Designing a minibinder for holo-[acyl-carrier-protein] synthase

The binder covers a patch of holo-[acyl-carrier-protein] synthase from Acididesulfobacter where several helices flank a loop. This surface mixes aromatic and aliphatic side chains with arginines.

Target sequence: MISGIGIDIVGVERIKYLVETYGDRFLNRVFSLTELNNIYKIKNKSNIEQKIAGFFAAKEAFLKSLHIGLFSIPLNCIAVYNKQSGAPFLFIDDKIKKFILDTYNIKIGTINLSISHDNGLAIATVIIENT

Starting binder, 82 residues: MKFFDFSLSYAVNKIKKNAKSKHPIGIENLDYFIDLLIDSMDKKELKELIPELEKLVKNPKYSEEAKKVLKEGIEAIKKELQ

Modelled complex:
Amino acid sequence: MISGIGIDIVGVERIKYLVETYGDRFLNRVFSLTELNNIYKIKNKSNIEQKIAGFFAAKEAFLKSLHIGLFSIPLNCIAVYNKQSGAPFLFIDDKIKKFILDTYNIKIGTINLSISHDNGLAIATVIIENT
Amino acid sequence: MKFFDFSLSYAVNKIKKNAKSKHPIGIENLDYFIDLLIDSMDKKELKELIPELEKLVKNPKYSEEAKKVLKEGIEAIKKELQ
Repeated sequence: MISGIGIDIVGVERIKYLVETYGDRFLNRVFSLTELNNIYKIKNKSNIEQKIAGFFAAKEAFLKSLHIGLFSIPLNCIAVYNKQSGAPFLFIDDKIKKFILDTYNIKIGTINLSISHDNGLAIATVIIENT
Repeated sequence: MKFFDFSLSYAVNKIKKNAKSKHPIGIENLDYFIDLLIDSMDKKELKELIPELEKLVKNPKYSEEAKKVLKEGIEAIKKELQ
């Protein structure tokens, strides 16, 4: 059963501006150290900014799918990784899931994530499924 | 372009919710959110935030952990305003 859906669109130029203007202040607020280490293995700078835009969109889409406000949890507690296939997936630590359940009465089952890029935009869709 | 855009009322309400939390993660999110406001709000908005936080520090319903984070947040805002 689908229990939630969220979508978000992020401009890559906005990410470029935020990274250039705020640097690590922005990056450390939004991303975990593990996410940043993975993102910055990418050699091409424009691909880095595109990846950041997609991951940022994914985190916002996730919060929208739960109908909780942006910053109901720290954004860097919402992790986006890639499988060996290259497919993105969203990871939430069990203690964060418990916090969300206890605070917002929301059970997080299966998290489905898709990210697409075109024309300087990143779009992310999150679908939450509960048994 | 700001980091993120917040109204003062939204910011105060989010701070109150996190300060009431019984979870360590809620107190971590309080600290995180105050830092985010410092990065995002202009100096006029930050000046208006100080008395709201001072009210919360004085309220006995909040834990000592939450009050410590609020006090540290007030000092960080004052430093930003210098």

All structures and effects here come from computation, not experiment. Each round makes changes to the current lead, the best design so far, and is compared with it.

Round 1. Problem: What does V69I, in binder helix 4, do? Solution: It is predicted to be harmless, with no gain. Neither valine nor the larger isoleucine keeps steady contact with the target, and the starting design remains the lead.

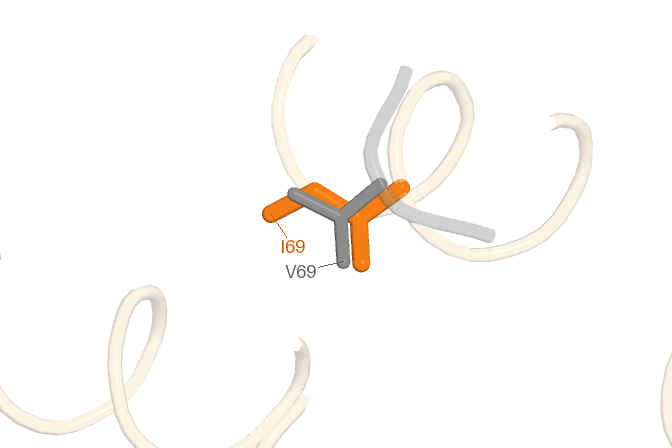
V69I, with no target residue near enough to draw; close-ups show old side chains in gray, new ones in orange and target residues in blue. Throughout, dashed lines are the polar contacts of just the one model drawn; the text counts only contacts that most of the models share.

Round 2. Problem: How does F3L+F6Y, in the binder's N-terminal loop, fare? Solution: It ranks lower and is dropped. Binder F3 lies against target Y22, R25, F26 and R29. Leucine keeps Y22 and F26 and reaches L18, but leaves the arginines, which may favor a flat ring. Binder residue 6 still meets target F71. The two effects are not separated here.

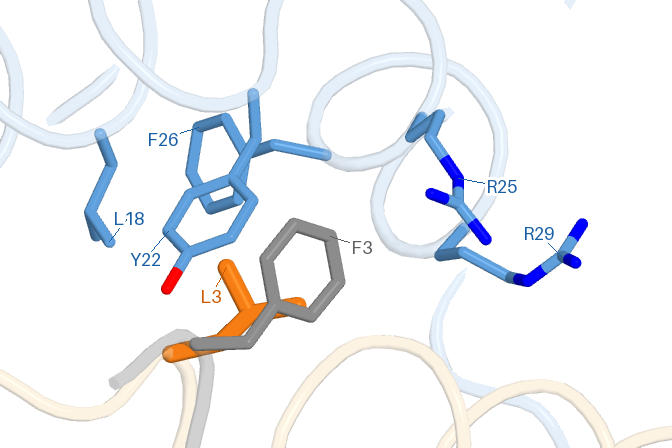
F3L beside target L18, Y22, R25, F26 and R29.

Round 3. Problem: What follows from F4A+K17S+H23Y+D39L? Solution: A large predicted loss rules it out, and the binder cannot be placed reliably. In the lead, F4 contacts target F56, L70 and F71; K17 contacts target Y104; H23 contacts target F99 and D102; and D39 forms salt bridges with target R25 and R29. Lost hydrophobic bulk and lost charge are plausible causes, but no change is isolated.

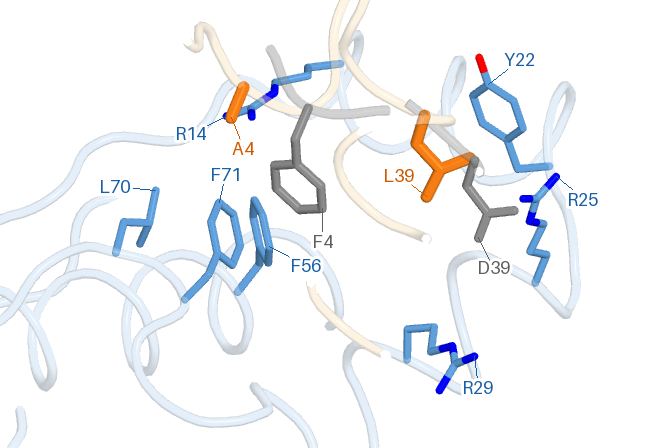
F4A and D39L with target R25, R29, F56, L70 and F71.

Round 4. Problem: What is the effect of N29V in binder helix 2? Solution: It is predicted to be helpful and becomes the lead. Asparagine hydrogen-bonds to the backbone of target F71 and S72 and touches I73 and P74. Valine gives up those bonds and rests against target S72, P74 and F99. Nonpolar packing apparently compensates in this setting.

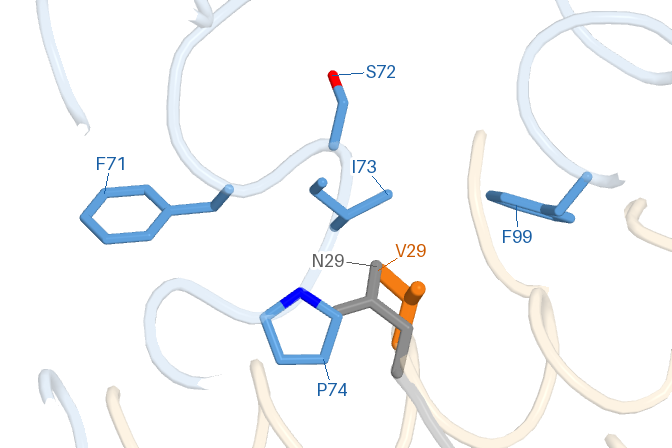
N29V among target F71, S72, I73, P74 and F99.

Round 5. Problem: How does F4E+K14Q+H23D+L37V compare? Solution: The modelled interaction gets weaker, so the lead stands. Binder E4 gains a salt bridge to target R14 but leaves F56 and sits near negatively charged E60. Binder D23 likewise approaches target D102, and Q14 lacks lysine's hydrogen bond to target S72. Binder residue 37 has no steady contact either way. Charge repulsion and lost packing may both contribute.

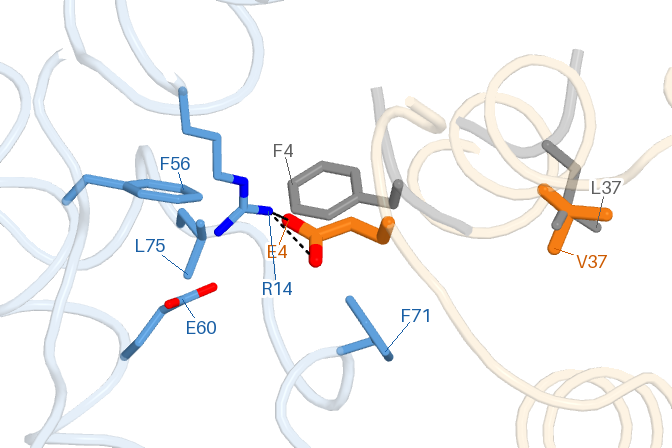
F4E and L37V with target R14, F56, E60, F71 and L75.

Round 6. Problem: What does K14E+I15M do in binder helix 1? Solution: It brings a predicted gain, and both changes are kept. Binder K14 touches target F71 and hydrogen-bonds to S72, whereas glutamate only grazes F71. Binder residue 15 has no steady contact before or after. Binder Y10 now meets target F71, but the contacts do not clearly explain the gain.

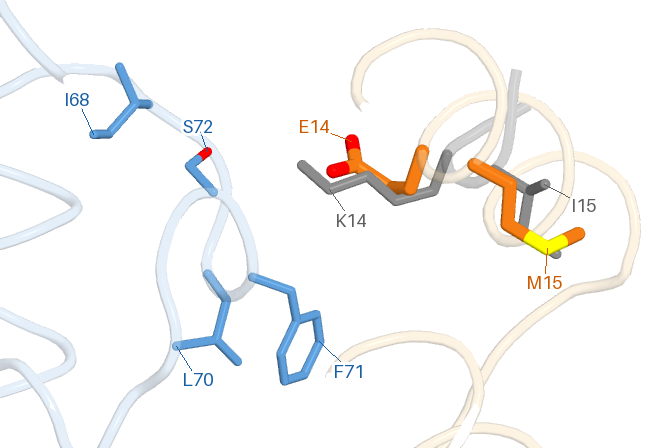
K14E and I15M near target I68, L70, F71 and S72.

Round 7. Problem: How does F4I+Y10N+H23D+V29N fare? Solution: It is expected to be a stronger binder and takes the lead, restoring N29. Binder I4 keeps target F56 and L70 but leaves F71, as does N10. Binder D23 keeps target F99 without histidine's hydrogen bond to D102, and N29 touches only target P74. Elsewhere, binder A11 meets target F71, E14 meets target G69, and the F3 backbone hydrogen-bonds to target R14. The binder may settle differently, but no single change can be credited.

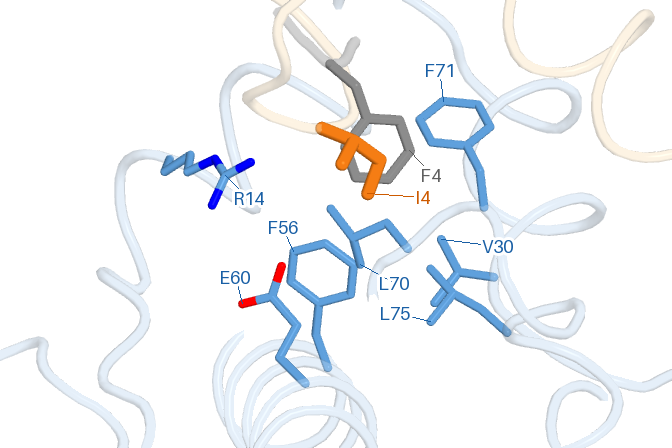
F4I with target R14, F56, L70, F71 and L75.

Round 8. Problem: What comes of I4V+K17R+D23S+F33W? Solution: It ranks far lower, with no dependable binding geometry, and is discarded. In the lead, I4 contacts target F56 and L70, K17 target Y104, and D23 target F99, while F33 lies along target F71 to P74. Tryptophan may be too bulky for that loop, though any of the changes could be responsible.

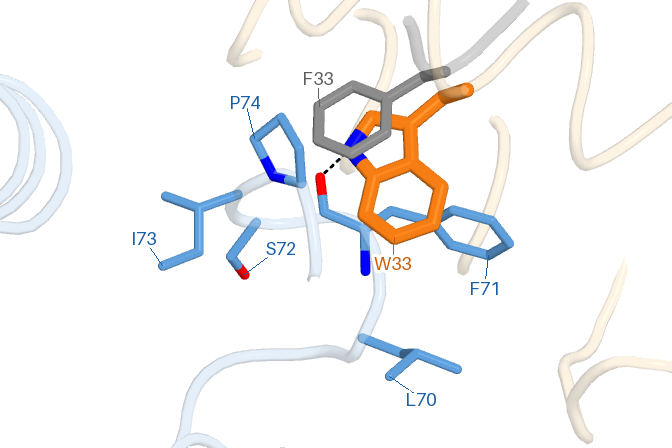
F33W beside target L70, F71, S72, I73 and P74.

Round 9. Problem: What does L37V alone do in binder helix 2? Solution: It is predicted to be very harmful, so leucine stays. Both residues touch target F71. Binder L36 loses target R29, while E14 gains a hydrogen bond to the target G69 backbone. These shifts hardly explain so large a loss; β-branched valine may suit the helix less well.

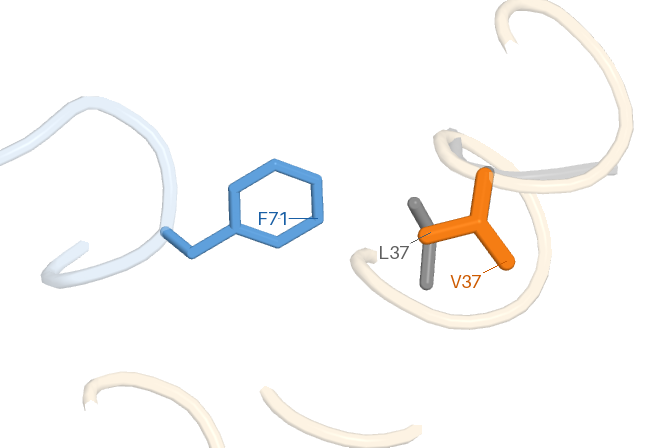
L37V next to target F71.

Round 10. Problem: What happens with I4F in the binder's N-terminal loop? Solution: It ranks about level, and I4 stays. Phenylalanine keeps target F56 and L70 and adds L75, while binder F3 loses target R29. This hydrophobic pocket seems to accept either side chain.

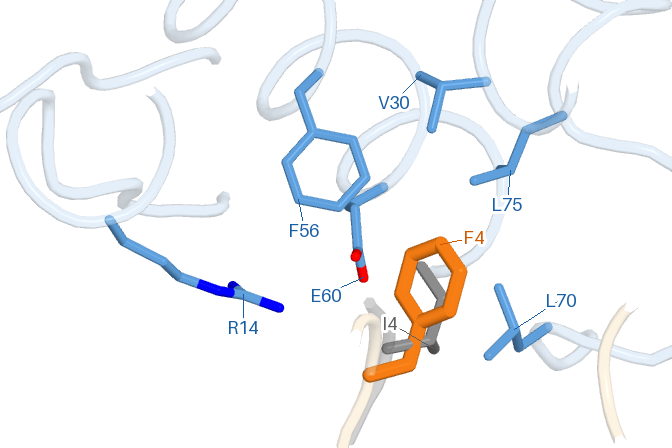
I4F with target F56, L70 and L75.

Round 11. Problem: How does A11Q+D39E, spanning binder helices 1 and 2, compare? Solution: The predicted loss is large, the binder's placement is uncertain, and neither change is kept. In the lead, A11 sits against target F71, where glutamine may not fit. Glutamate retains D39's charge, but its extra length could upset the salt bridges to target R25 and R29. Either could be the cause.

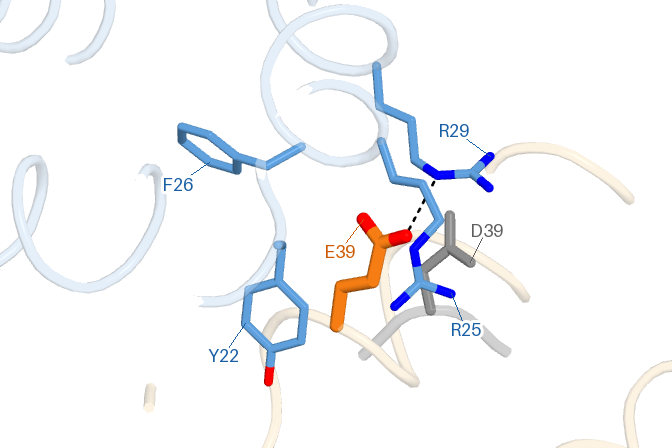
D39E near target Y22, R25, F26 and R29.

Round 12. Problem: What does F6Y do by itself? Solution: It is predicted to be harmless but no better, so F6 stays. Both rings lie against target F71, and the hydroxyl adds no contact. This points to F3L as the likelier cause of round 2's loss, although the lead has since changed.

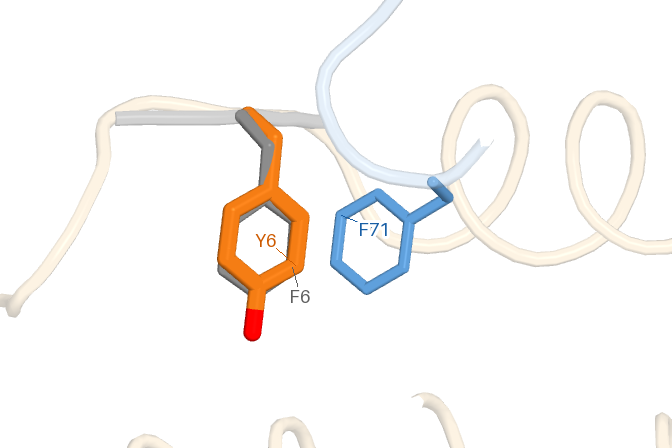
F6Y beside target F71.

Round 13. Problem: What is the effect of N29Y in binder helix 2? Solution: The modelled interaction gets much weaker, and N29 remains. Tyrosine extends beyond target P74 to I73, C77 and F99. However, binder N18 loses target F99 and its hydrogen bond to Y104, bonding to the F71 backbone, and binder I25 loses target I96. A large ring seems to displace neighbors where asparagine or valine fits.

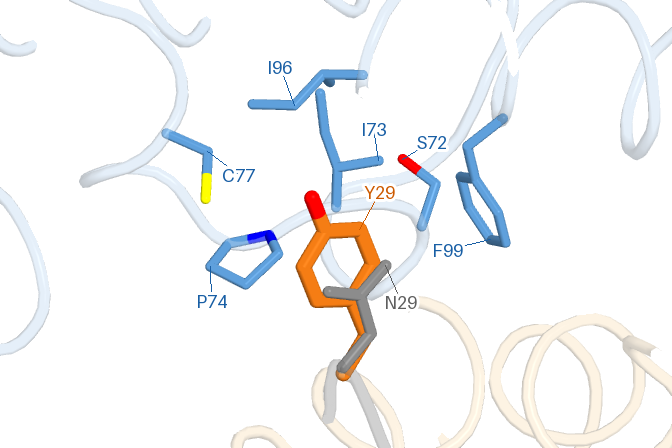
N29Y among target I73, P74, C77, I96 and F99.

Round 14. Problem: How does F33M, also in helix 2, fare? Solution: It is expected to be a much weaker binder and is dropped. Phenylalanine spans target F71, S72, I73 and P74; methionine touches only F71. Binder E14 loses its hydrogen bonds to the target L70 and F71 backbone, and new bonds from binder E14 and N29 to that loop apparently cannot compensate. A rigid ring probably covers the loop better than a flexible chain.

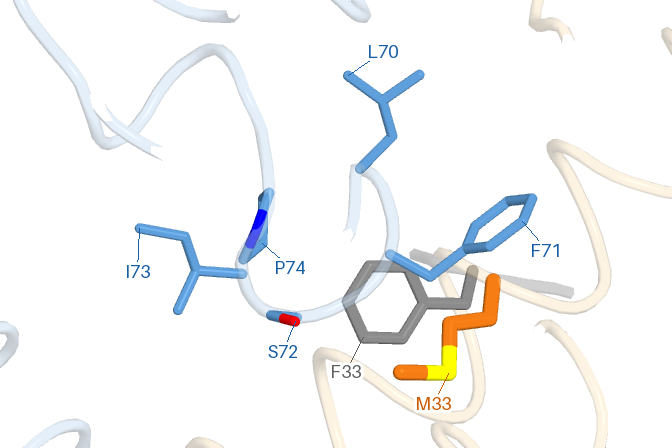
F33M with target L70, F71, S72, I73 and P74.

Round 15. Problem: What follows from D35W+L37W in binder helix 2? Solution: It ranks far lower and yields no trustworthy arrangement, so the lead holds. Tryptophan cannot replace binder D35's salt bridge to target R29, and it may crowd target F71 where L37 sits. The contributions cannot be separated.

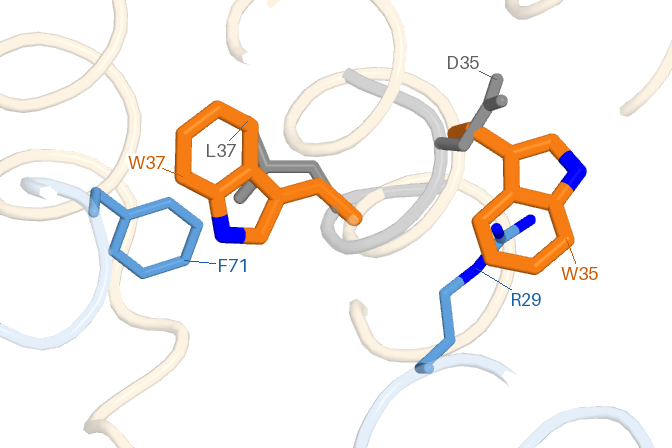
D35W and L37W, laid onto the earlier design's pose, with target R29 and F71.

Round 16. Problem: What does S21W do in the loop between binder helices 1 and 2? Solution: It is predicted to be very harmful, so serine stays. Serine only brushes target F99 and T103. Tryptophan settles against T103, but binder M15 loses target F71, and binder E14 and N18 lose hydrogen bonds to the target L70 and S72 backbone. The bulk may push helix 1 out of position.

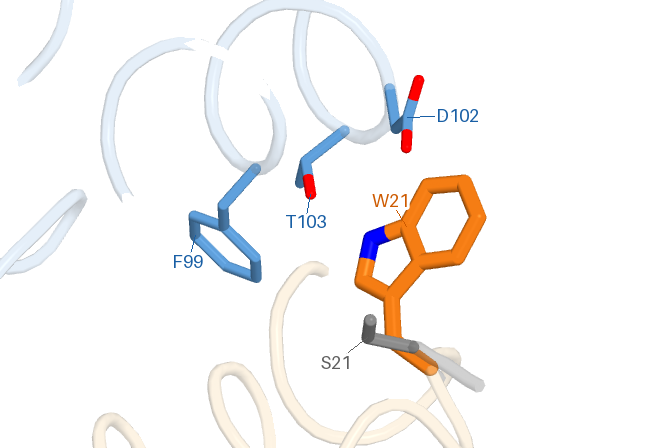
S21W near target F99, D102 and T103.

Round 17. Problem: How does F6L+K17S+L36E+L37A compare? Solution: It is a large predicted loss and is not kept. Binder residues 6, 36 and 37 still touch target F71, S17 still meets target Y104, and E36 adds a salt bridge to target R29. Binder M1 loses target R14 and Y22, and binder E14 shifts its backbone hydrogen bond from target L70 to G69. Smaller or charged side chains may cover F71 poorly, but no change is tested alone.

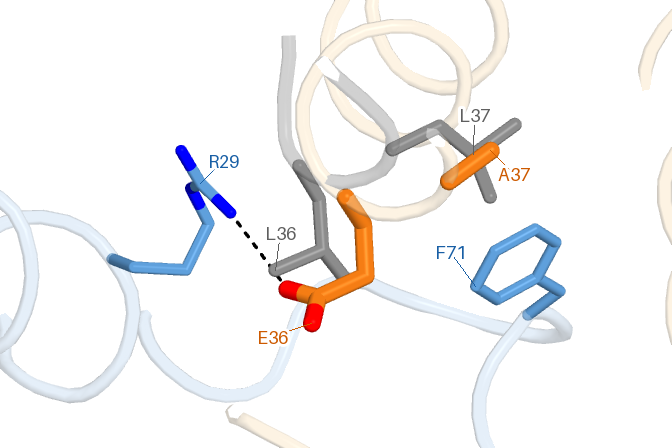
L36E and L37A beside target R29 and F71.

The best design is the lead from round 7. It carries F4I+Y10N+K14E+I15M+H23D, ranks far higher than the start, and has a confidently predicted interface.

Final sequence: MKFIDFSLSNAVNEMKKNAKSKDPIGIENLDYFIDLLIDSMDKKELKELIPELEKLVKNPKYSEEAKKVLKEGIEAIKKELQ

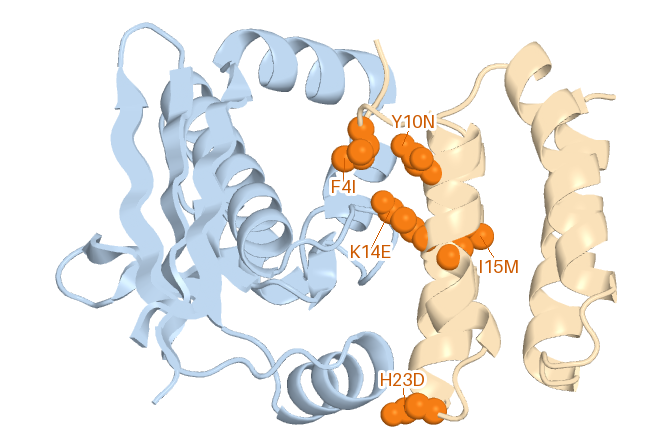
The final complex, with the target in pale blue, the binder in pale orange and side chains that differ from the start as orange spheres.

The predictions favor a hydrophobic enclosure for target F71, supplied by binder F6, A11, M15, F33, L36 and L37, with binder E14 and N18 hydrogen-bonding to the backbone of the same target loop. They favor phenylalanine at binder position 33 and leucine at 37, and accept phenylalanine or tyrosine at 6. Target F56 and L70 take isoleucine or phenylalanine at binder position 4, while binder I25 covers target K95, I96 and F99.

Around target R25 and R29, the best model has an aromatic ring at binder position 3 and aspartate at 39, with binder Y32 and D35 also engaging R29. Support for F3, D35 and D39 comes only from combined changes.

The predictions argue against large rings at binder positions 21 and 29, methionine at 33 and valine at 37, and more tentatively against charge or alanine at 4. An added contact is worth little in these models when it costs the packing and hydrogen bonds around it.